Biochemist: The target is an archaeal winged helix-turn-helix protein, with this sequence: MHDYSDEELKAHMLYKLARKNRWGGKHTELINVRSALPKEQRHHAERLAKELADAGFLTWLKKTGQIHVSLQSGRRQEIVGFVEKYLGKQYW

The starting binder is a nanobody, numbered sequentially rather than by an antibody scheme: QVQLVESGGGLVRPGGSLRLSCAASGSISDFVLVGWYRQAPGKQRELVARITVGGTTDYADSVKGRFTISRDNAKNAVYLQMNSLKPEDTAVYYCNAFEFTRTIKNYWGQGTQVTVSS

The predicted pose of the binder on its target:
């Protein structure tokens, strides 16, 4: 079993959000995204999501102690390129 | 530090064709997104075409079917084939490359003038 790098983990998280069509105002709880990661690496999910939000790839909304995220609509092609770099060409 | 240098601009009659080239001083395979933007006098810079590292393309509606973006990693270059040129395509065309590793880096070329006139 290979440990994924931070970049690979981020790519898996972004791809899951894209597959579930979570753009702009279509938020989902971060817990729903962390399942895209291997079980032994899921503890990184909040840190990685925060890094993606700081980089401008995710929206970040905290309500009642729960974190909600979505993909930044204005960054679609940058997100696609990132996913393709680390996970290979995908059907979008 | 990456430098982008555009070439291939010039004066062309309506209906004509031009091919723009963008040469990078670093490897373009490291960029997740590369593309072309243009700016006409008095207007904001606008997207023309973009291509991801995996080959996924995105075009402005005004150029779909007339312009084709491509990349050649072996030649470290990005191309814009412009066919059926119109006077409204007159602008300075800029190459742009987007890198995301530890930090976000956005690189712009100096621009090349395209003029479409009778």
């Amino acid at each position: 079993m290979h440990d994924y790098s931070d970049e690979e983990l981020k790519a898996h998280m972004l791809y899951k959000l894209a597959r579930k069509n979570r753009w702009g105002g279509k938020h989902t709880e971060l817990i729903n995204v962390r399942s895209a990661l291997p079980k032994e690496q899921r503890h990184h999910a909040e840190r990685l999501a925060k890094e993606l939000a700081d980089a401008g790839f995710l929206t970040w909304l905290k309500k009642t102690g729960q974190i909600h995220v979505s993909l930044q609509s204005g960054r679609r092609q940058e997100i696609v390129g990132f996913v393709e770099k680390y996970l290979g060409k995908q059907y979008w | 530090q990456v430098q982008l240098v555009e070439s291939g601009g010039g004066l062309v009659r309506p209906g004509g064709s031009l091919r723009l080239s963008c040469a990078a001083s670093g490897s373009i395979s490291d960029f997740v997104l590369v593309g072309w933007y243009r700016q006409a006098p008095g207007k904001q810079r606008e997207l023309v075409a973009r291509i991801t590292v995996g080959g996924t393309t995105d075009y402005a509606d005004s150029v779909k079917g007339r312009f084709t973006i491509s990349r050649d990693n072996a030649k470290n270059a990005v191309y814009l084939q412009m066919n059926s040129l119109k006077p409204e395509d007159t602008a300075v065309y800029y190459c742009n490359a987007f890198e995301f590793t530890r930090t976000i880096k956005n690189y712009w070329g100096q621009g090349t003038q395209v003029t479409v006139s009778s």

Where do they meet?

Structural biologist: Mainly along the target helix running from Gln77 to Lys85. The nanobody's CDR1 lies against it, CDR2 reaches the target's Glu84 and Lys89, and CDR3 covers its Ala55, Phe57 and Phe82. All structures and binding outcomes here are computed, not measured.

Biochemist: What does the nanobody mutation Arg50→Tyr in CDR2 do?

Structural biologist: Predicted binding is greatly improved. Tyrosine keeps arginine's contact with target Gln77 but gives up a salt bridge to Glu78. Meanwhile the binder's Tyr37 and Leu47 pick up Gln77, and some CDR2 contacts with target Glu84 lapse. Removing the long, charged arginine may let the nanobody settle better against the helix. This candidate becomes the parent sequence, the best so far, against which new mutations are judged.

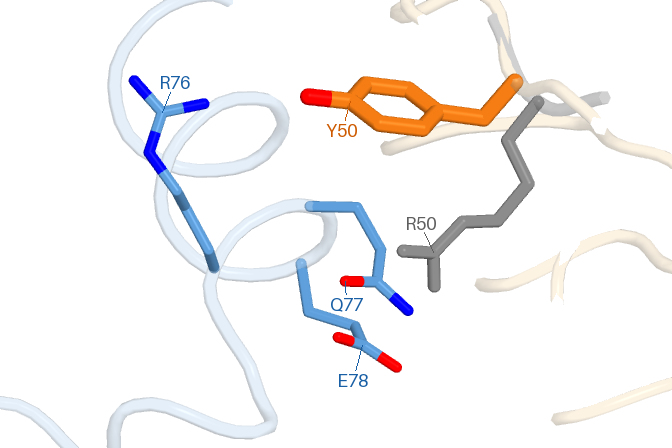
Arg50→Tyr beside target Arg76, Gln77 and Glu78, with the old side chain gray, the new one orange and target residues blue. Here and below, any dashes link polar atoms that lie close in one sampled model; a bond that most other predictions lack is treated as absent in the text.

Biochemist: What about Phe100→Trp + Ile104→Leu in CDR3?

Structural biologist: That is a poorer predicted binder. Tryptophan still touches the target's Phe57 and Phe82 but trades Ala55 for Leu52, while leucine adds Phe57 to its Ala55 contact. Elsewhere, binder Asp30 loses a backbone hydrogen bond to target Lys85. The larger ring may shift the fit, though either mutation could be responsible.

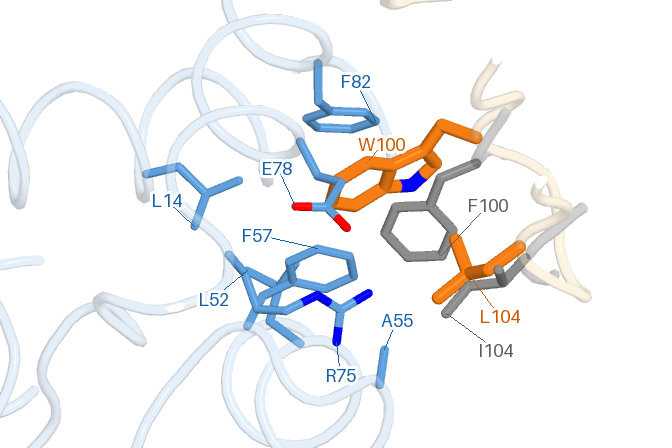
Phe100→Trp + Ile104→Leu near target Leu52, Ala55, Phe57 and Phe82.

Biochemist: And Leu33→Phe + Thr56→Ile + Phe98→Asn, one in each CDR?

Structural biologist: Predicted binding is sharply reduced, and no reliable pose emerges. In the parent, Leu33 rests on target Gln77 and Glu78, Thr56 hydrogen-bonds to Glu84, and Phe98 lies on Phe57 and Glu78. The candidate enlarges the first, removes the second's hydroxyl and takes away the third's ring, so the blame can't be assigned.

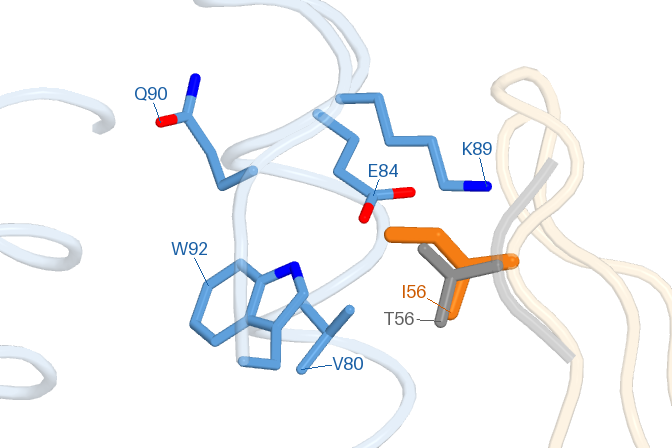
Thr56→Ile, overlaid on the parent's pose, near target Val80, Glu84 and Lys89.

Biochemist: How does Phe100→Tyr fare by itself?

Structural biologist: It is expected to hurt. The ring stays on the target's Ala55, Phe57 and Phe82, and the hydroxyl adds a hydrogen bond to Lys10. However, the binder's Tyr37 and Leu47 let go of target Gln77, so a local gain may be costing fit elsewhere.

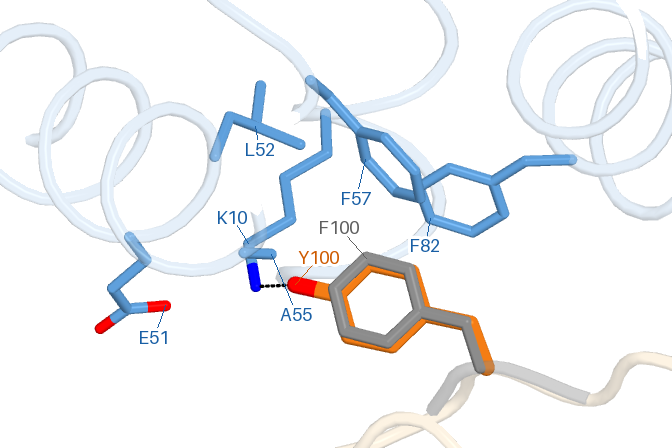
Phe100→Tyr with target Lys10, Ala55, Phe57 and Phe82.

Biochemist: What happens with Asp58→Leu in CDR2?

Structural biologist: Predicted binding is heavily reduced, with no dependable placement of the nanobody. The aspartate only grazes target Arg76, so the contacts don't explain such a drop. Its negative charge may be useful near that arginine.

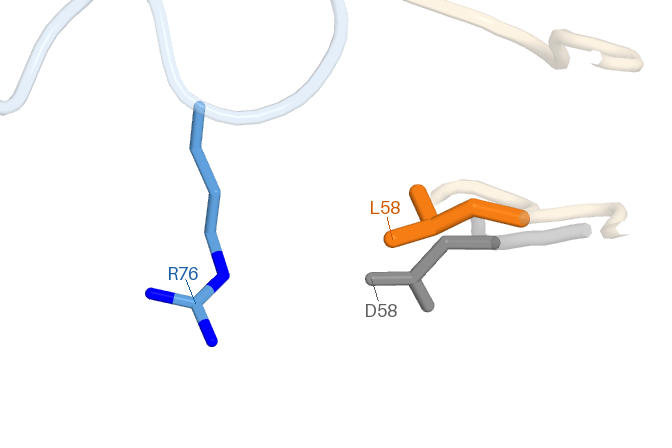
Asp58→Leu beside target Arg76.

Biochemist: And Thr52→Phe, in the same loop?

Structural biologist: A much poorer predicted binder, again without a credible pose. Threonine sits against target Gly81 and hydrogen-bonds to Glu84. Glycine lets a partner come very close to a helix, so a phenyl ring probably finds no room, and it cannot supply the hydrogen bond.

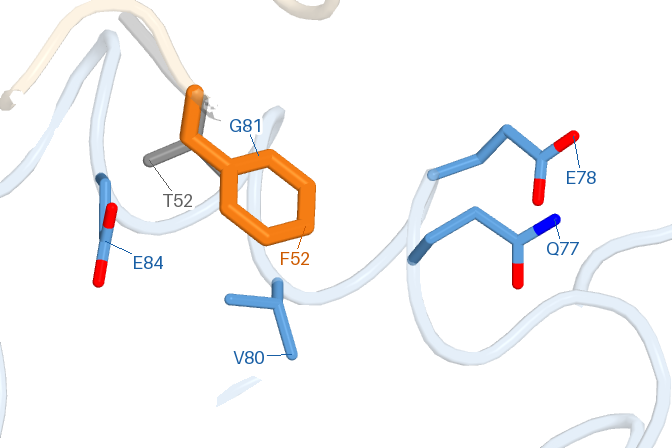
Thr52→Phe, overlaid on the parent's pose, near target Gly81 and Glu84.

Biochemist: What does Phe98→Arg do in CDR3?

Structural biologist: It is expected to hurt badly, and the binding mode becomes uncertain. Phenylalanine lies against the target's Phe57 and Glu78. Arginine could in principle pair with that glutamate, but it sacrifices aromatic packing and brings positive charge near target Arg75, which may explain the result.

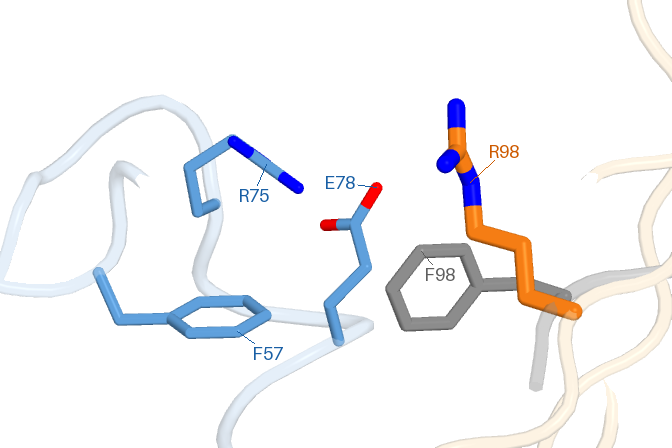
Phe98→Arg, overlaid on the parent's pose, with target Phe57, Arg75 and Glu78.

Biochemist: How about Gly54→Arg in CDR2?

Structural biologist: Predicted binding is improved. Glycine hardly reaches the target's Glu84 and Lys89, whereas arginine contacts Glu84 and Gly88 and hydrogen-bonds to the backbone of Glu84 and Lys85. The binder's Thr52 and Thr56 also close in on Glu84. Filling the space at the end of the helix seems useful, and Arg54 joins the parent sequence.

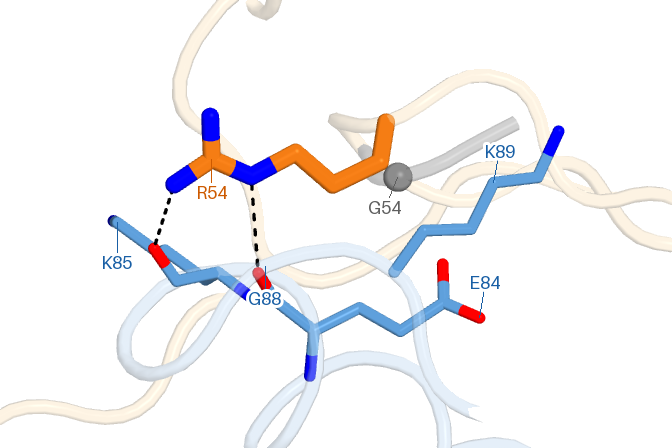
Gly54→Arg with target Glu84, Lys85, Gly88 and Lys89.

Biochemist: What comes of Val32→Ile + Arg54→Pro + Phe100→Tyr?

Structural biologist: A better predicted binder, and all three are carried forward. In CDR1, isoleucine keeps valine's contacts with target Gly81 and Phe82. Proline loses arginine's hydrogen bonds but rests on target Glu84, Gly88 and Lys89, and may stiffen CDR2. Tyrosine again reaches target Lys10. It was unfavorable alone in an earlier parent, so either its context matters or the other mutations outweigh it.

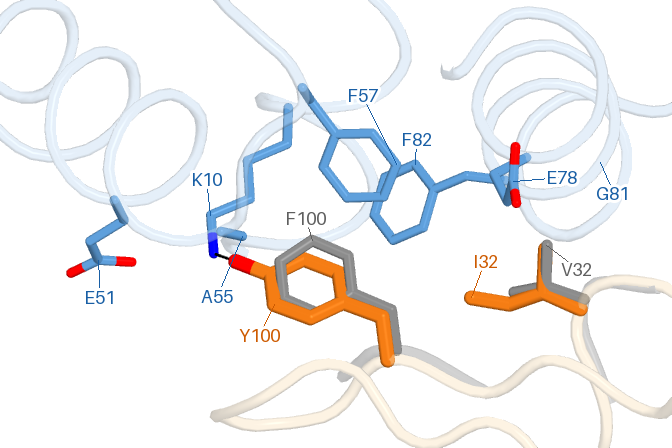
Phe100→Tyr and Val32→Ile with target Lys10, Ala55, Phe57, Gly81 and Phe82.

Biochemist: What about Ile32→Met?

Structural biologist: Predicted binding is strongly reduced, leaving no trustworthy pose. Isoleucine fits against the target's Gly81 and Phe82. Methionine is also hydrophobic, but longer, unbranched and more flexible, so shape seems to matter here.

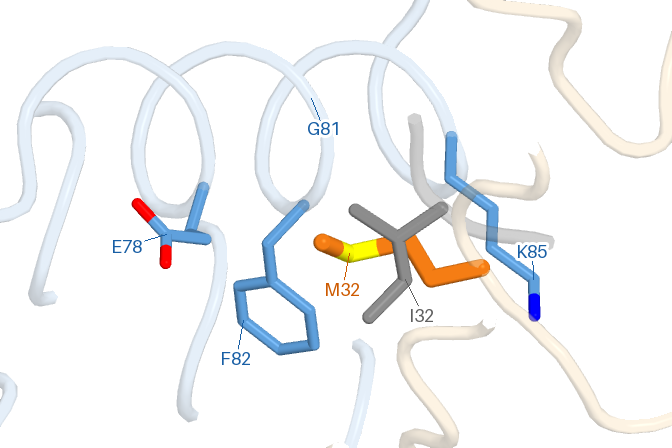
Ile32→Met near target Glu78, Gly81, Phe82 and Lys85.

Biochemist: And Thr52→Pro?

Structural biologist: That is expected to hurt a great deal, and no convincing complex forms. Threonine's packing on target Gly81 and Glu84 comes with a hydrogen bond to Glu84. Proline, like phenylalanine, lacks the hydroxyl, and it could also distort the backbone.

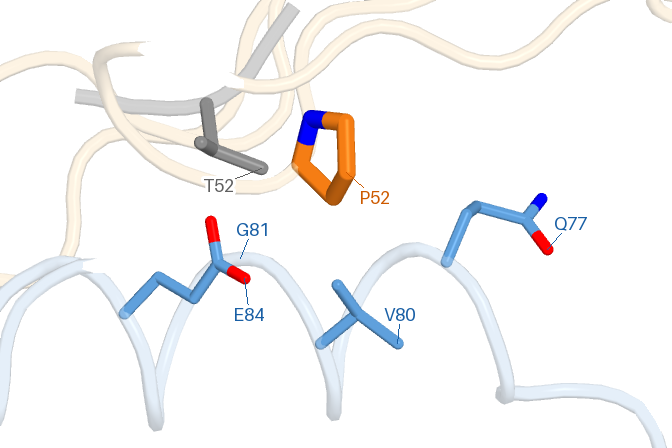
Thr52→Pro, overlaid on the parent's pose, near target Gly81 and Glu84.

Biochemist: How does Pro54→Ser + Phe98→Tyr + Tyr100→Phe turn out?

Structural biologist: It is a far poorer predicted binder, with its position on the target unresolved. It removes the proline ring from the end of the target helix, adds a hydroxyl near target Phe57 and Glu78, and deletes the one that bonds to Lys10. Earlier parents manage with Phe100, which casts suspicion on the other two, but neither is isolated.

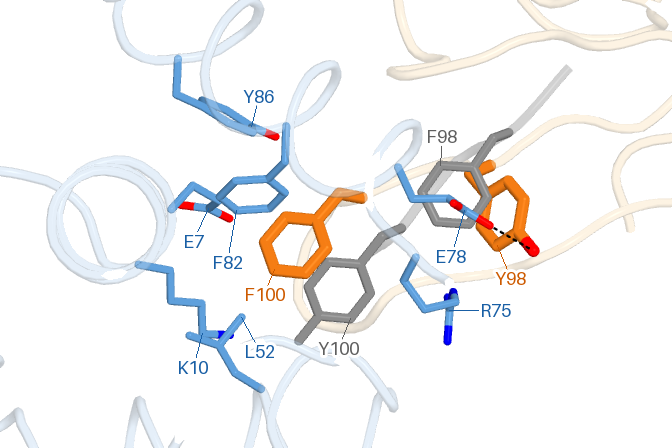
Tyr100→Phe and Phe98→Tyr near target Lys10, Arg75, Glu78 and Phe82.

Biochemist: What does Asp58→Leu do in the current parent?

Structural biologist: Predicted binding is reduced, though less drastically than before. Aspartate's faint touch on target Arg76 gives way to no consistent contact, and binder Glu99 loses a salt bridge to target Lys85. Two different parents now favor the aspartate, perhaps through longer-range attraction.

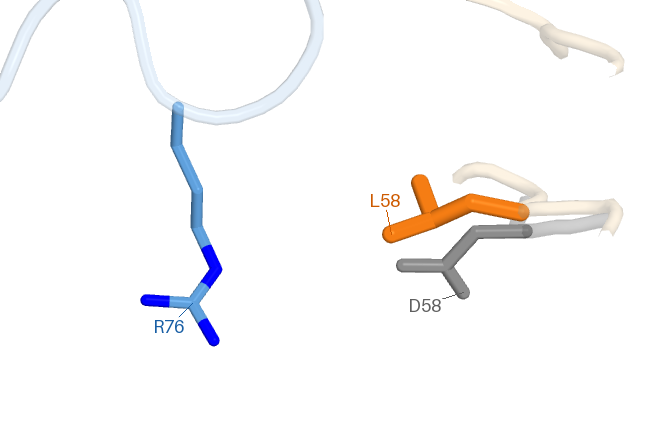
Asp58→Leu next to target Arg76.

Biochemist: And Tyr50→Gly + Thr56→Ser?

Structural biologist: The pair is expected to help, and it enters the parent sequence. Glycine gives up tyrosine's contact with target Gln77, and serine keeps the hydrogen bond to Glu84 without threonine's packing. In return, the binder's Ile32 and Leu33 reach target Glu78, and its Phe98 reaches Arg75. Less bulk may allow a closer approach, although neither mutation can be credited separately.

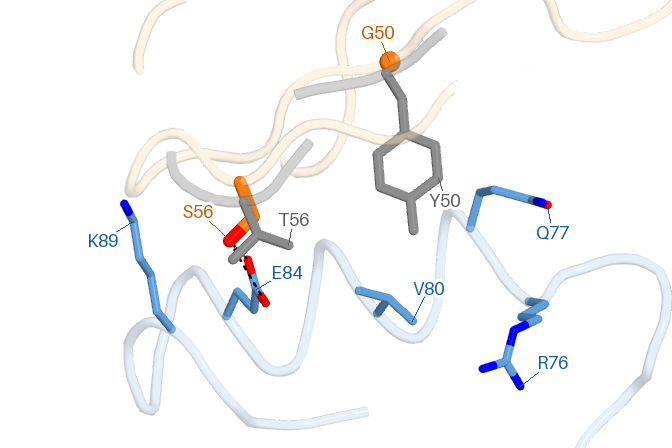
Tyr50→Gly + Thr56→Ser near target Arg76, Gln77, Val80 and Glu84.

Biochemist: What happens with Ile32→Tyr?

Structural biologist: Predicted binding is greatly reduced. Tyrosine retains isoleucine's contacts with target Gly81, Phe82 and Lys85 and adds a hydrogen bond to Tyr86, but loses Glu78. The binder's Leu33 also leaves Glu78, Phe98 leaves target Arg75, and the Glu99 salt bridge breaks. The ring probably props the surfaces apart.

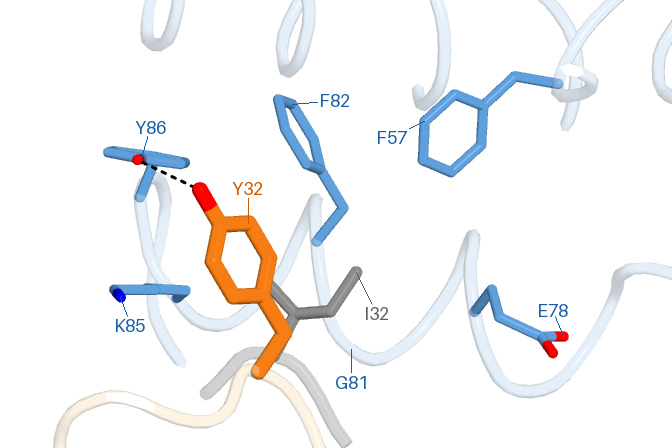
Ile32→Tyr with target Glu78, Gly81, Phe82, Lys85 and Tyr86.

Biochemist: And Ile32→Trp?

Structural biologist: Also a much poorer predicted binder. Tryptophan keeps target Gly81 and Lys85 but loses Glu78 and Phe82, and the binder's Asp30 and Val53 come away from Lys85. A new salt bridge from binder Asp58 to target Arg76 doesn't compensate. Again, the space seems to suit a compact side chain.

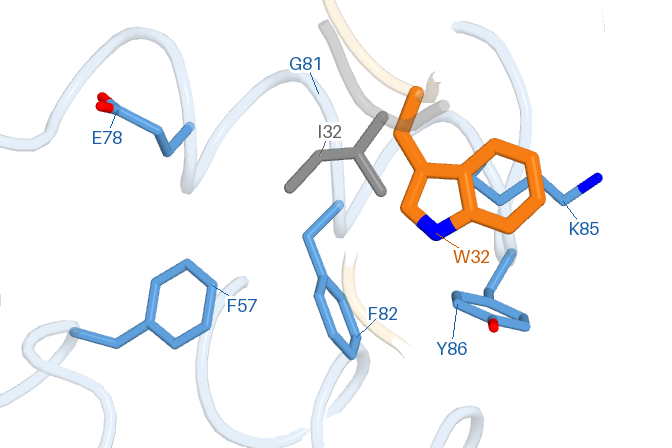
Ile32→Trp near target Glu78, Gly81, Phe82 and Lys85.

Biochemist: What about Asp30→Asn in CDR1?

Structural biologist: It is expected to hurt severely. Aspartate makes a backbone hydrogen bond with target Lys85, which asparagine scarcely touches. Binder Glu99 loses its salt bridge to that lysine too, and contacts with target Arg75 and Glu78 thin out. The two side chains are similar in size, so the negative charge may help hold the loop beside the lysine.

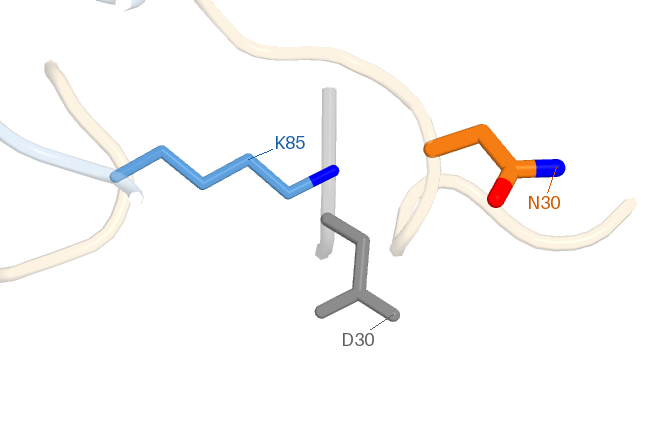
Asp30→Asn beside target Lys85.

Biochemist: Which candidate is best overall?

Structural biologist: The one carrying Val32→Ile + Arg50→Gly + Gly54→Pro + Thr56→Ser + Phe100→Tyr relative to the start. It is a far better predicted binder, with a confidently modelled interface, and its sequence is: QVQLVESGGGLVRPGGSLRLSCAASGSISDFILVGWYRQAPGKQRELVAGITVPGSTDYADSVKGRFTISRDNAKNAVYLQMNSLKPEDTAVYYCNAFEYTRTIKNYWGQGTQVTVSS

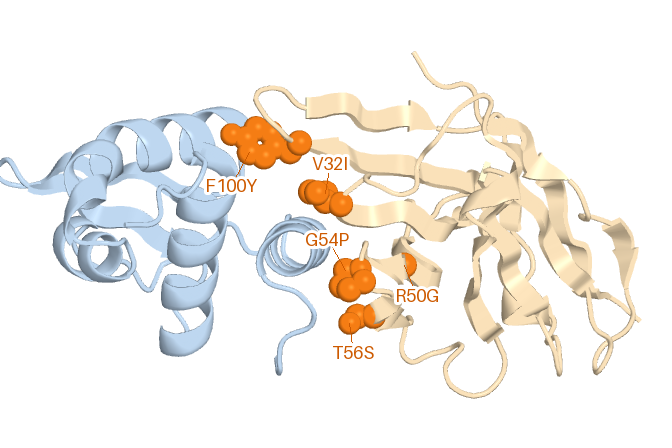
The final complex, with the target pale blue, the binder pale orange and side chains that differ from the start as orange spheres.

Biochemist: So what does this target want from a binder?

Structural biologist: The predictions favor a close fit along its helix from Gln77 to Lys85. That means a compact, branched side chain at binder position 32 over target Gly81 and Phe82, with Leu33 and framework Leu47 by Gln77. Small hydroxyl residues at binder 52 and 56 hydrogen-bond to target Glu84, and proline or arginine at 54 covers the helix end. Binder position 50 does better without arginine and can be as small as glycine, at least alongside Ser56.

On the target's patch of Ala55, Phe57 and Phe82, they favor the binder's Phe98, phenylalanine or tyrosine at 100 depending on context, and Ile104. They also favor keeping the binder's acidic residues: Asp30 and Glu99 by target Lys85, and Asp58 near Arg76.

They disfavor methionine or large rings at binder position 32, phenylalanine or proline at 52, arginine at 98, and the neutral replacements tried at 30 and 58. Throughout, a new hydrogen bond or salt bridge is no guarantee of better predicted binding when contacts elsewhere are lost.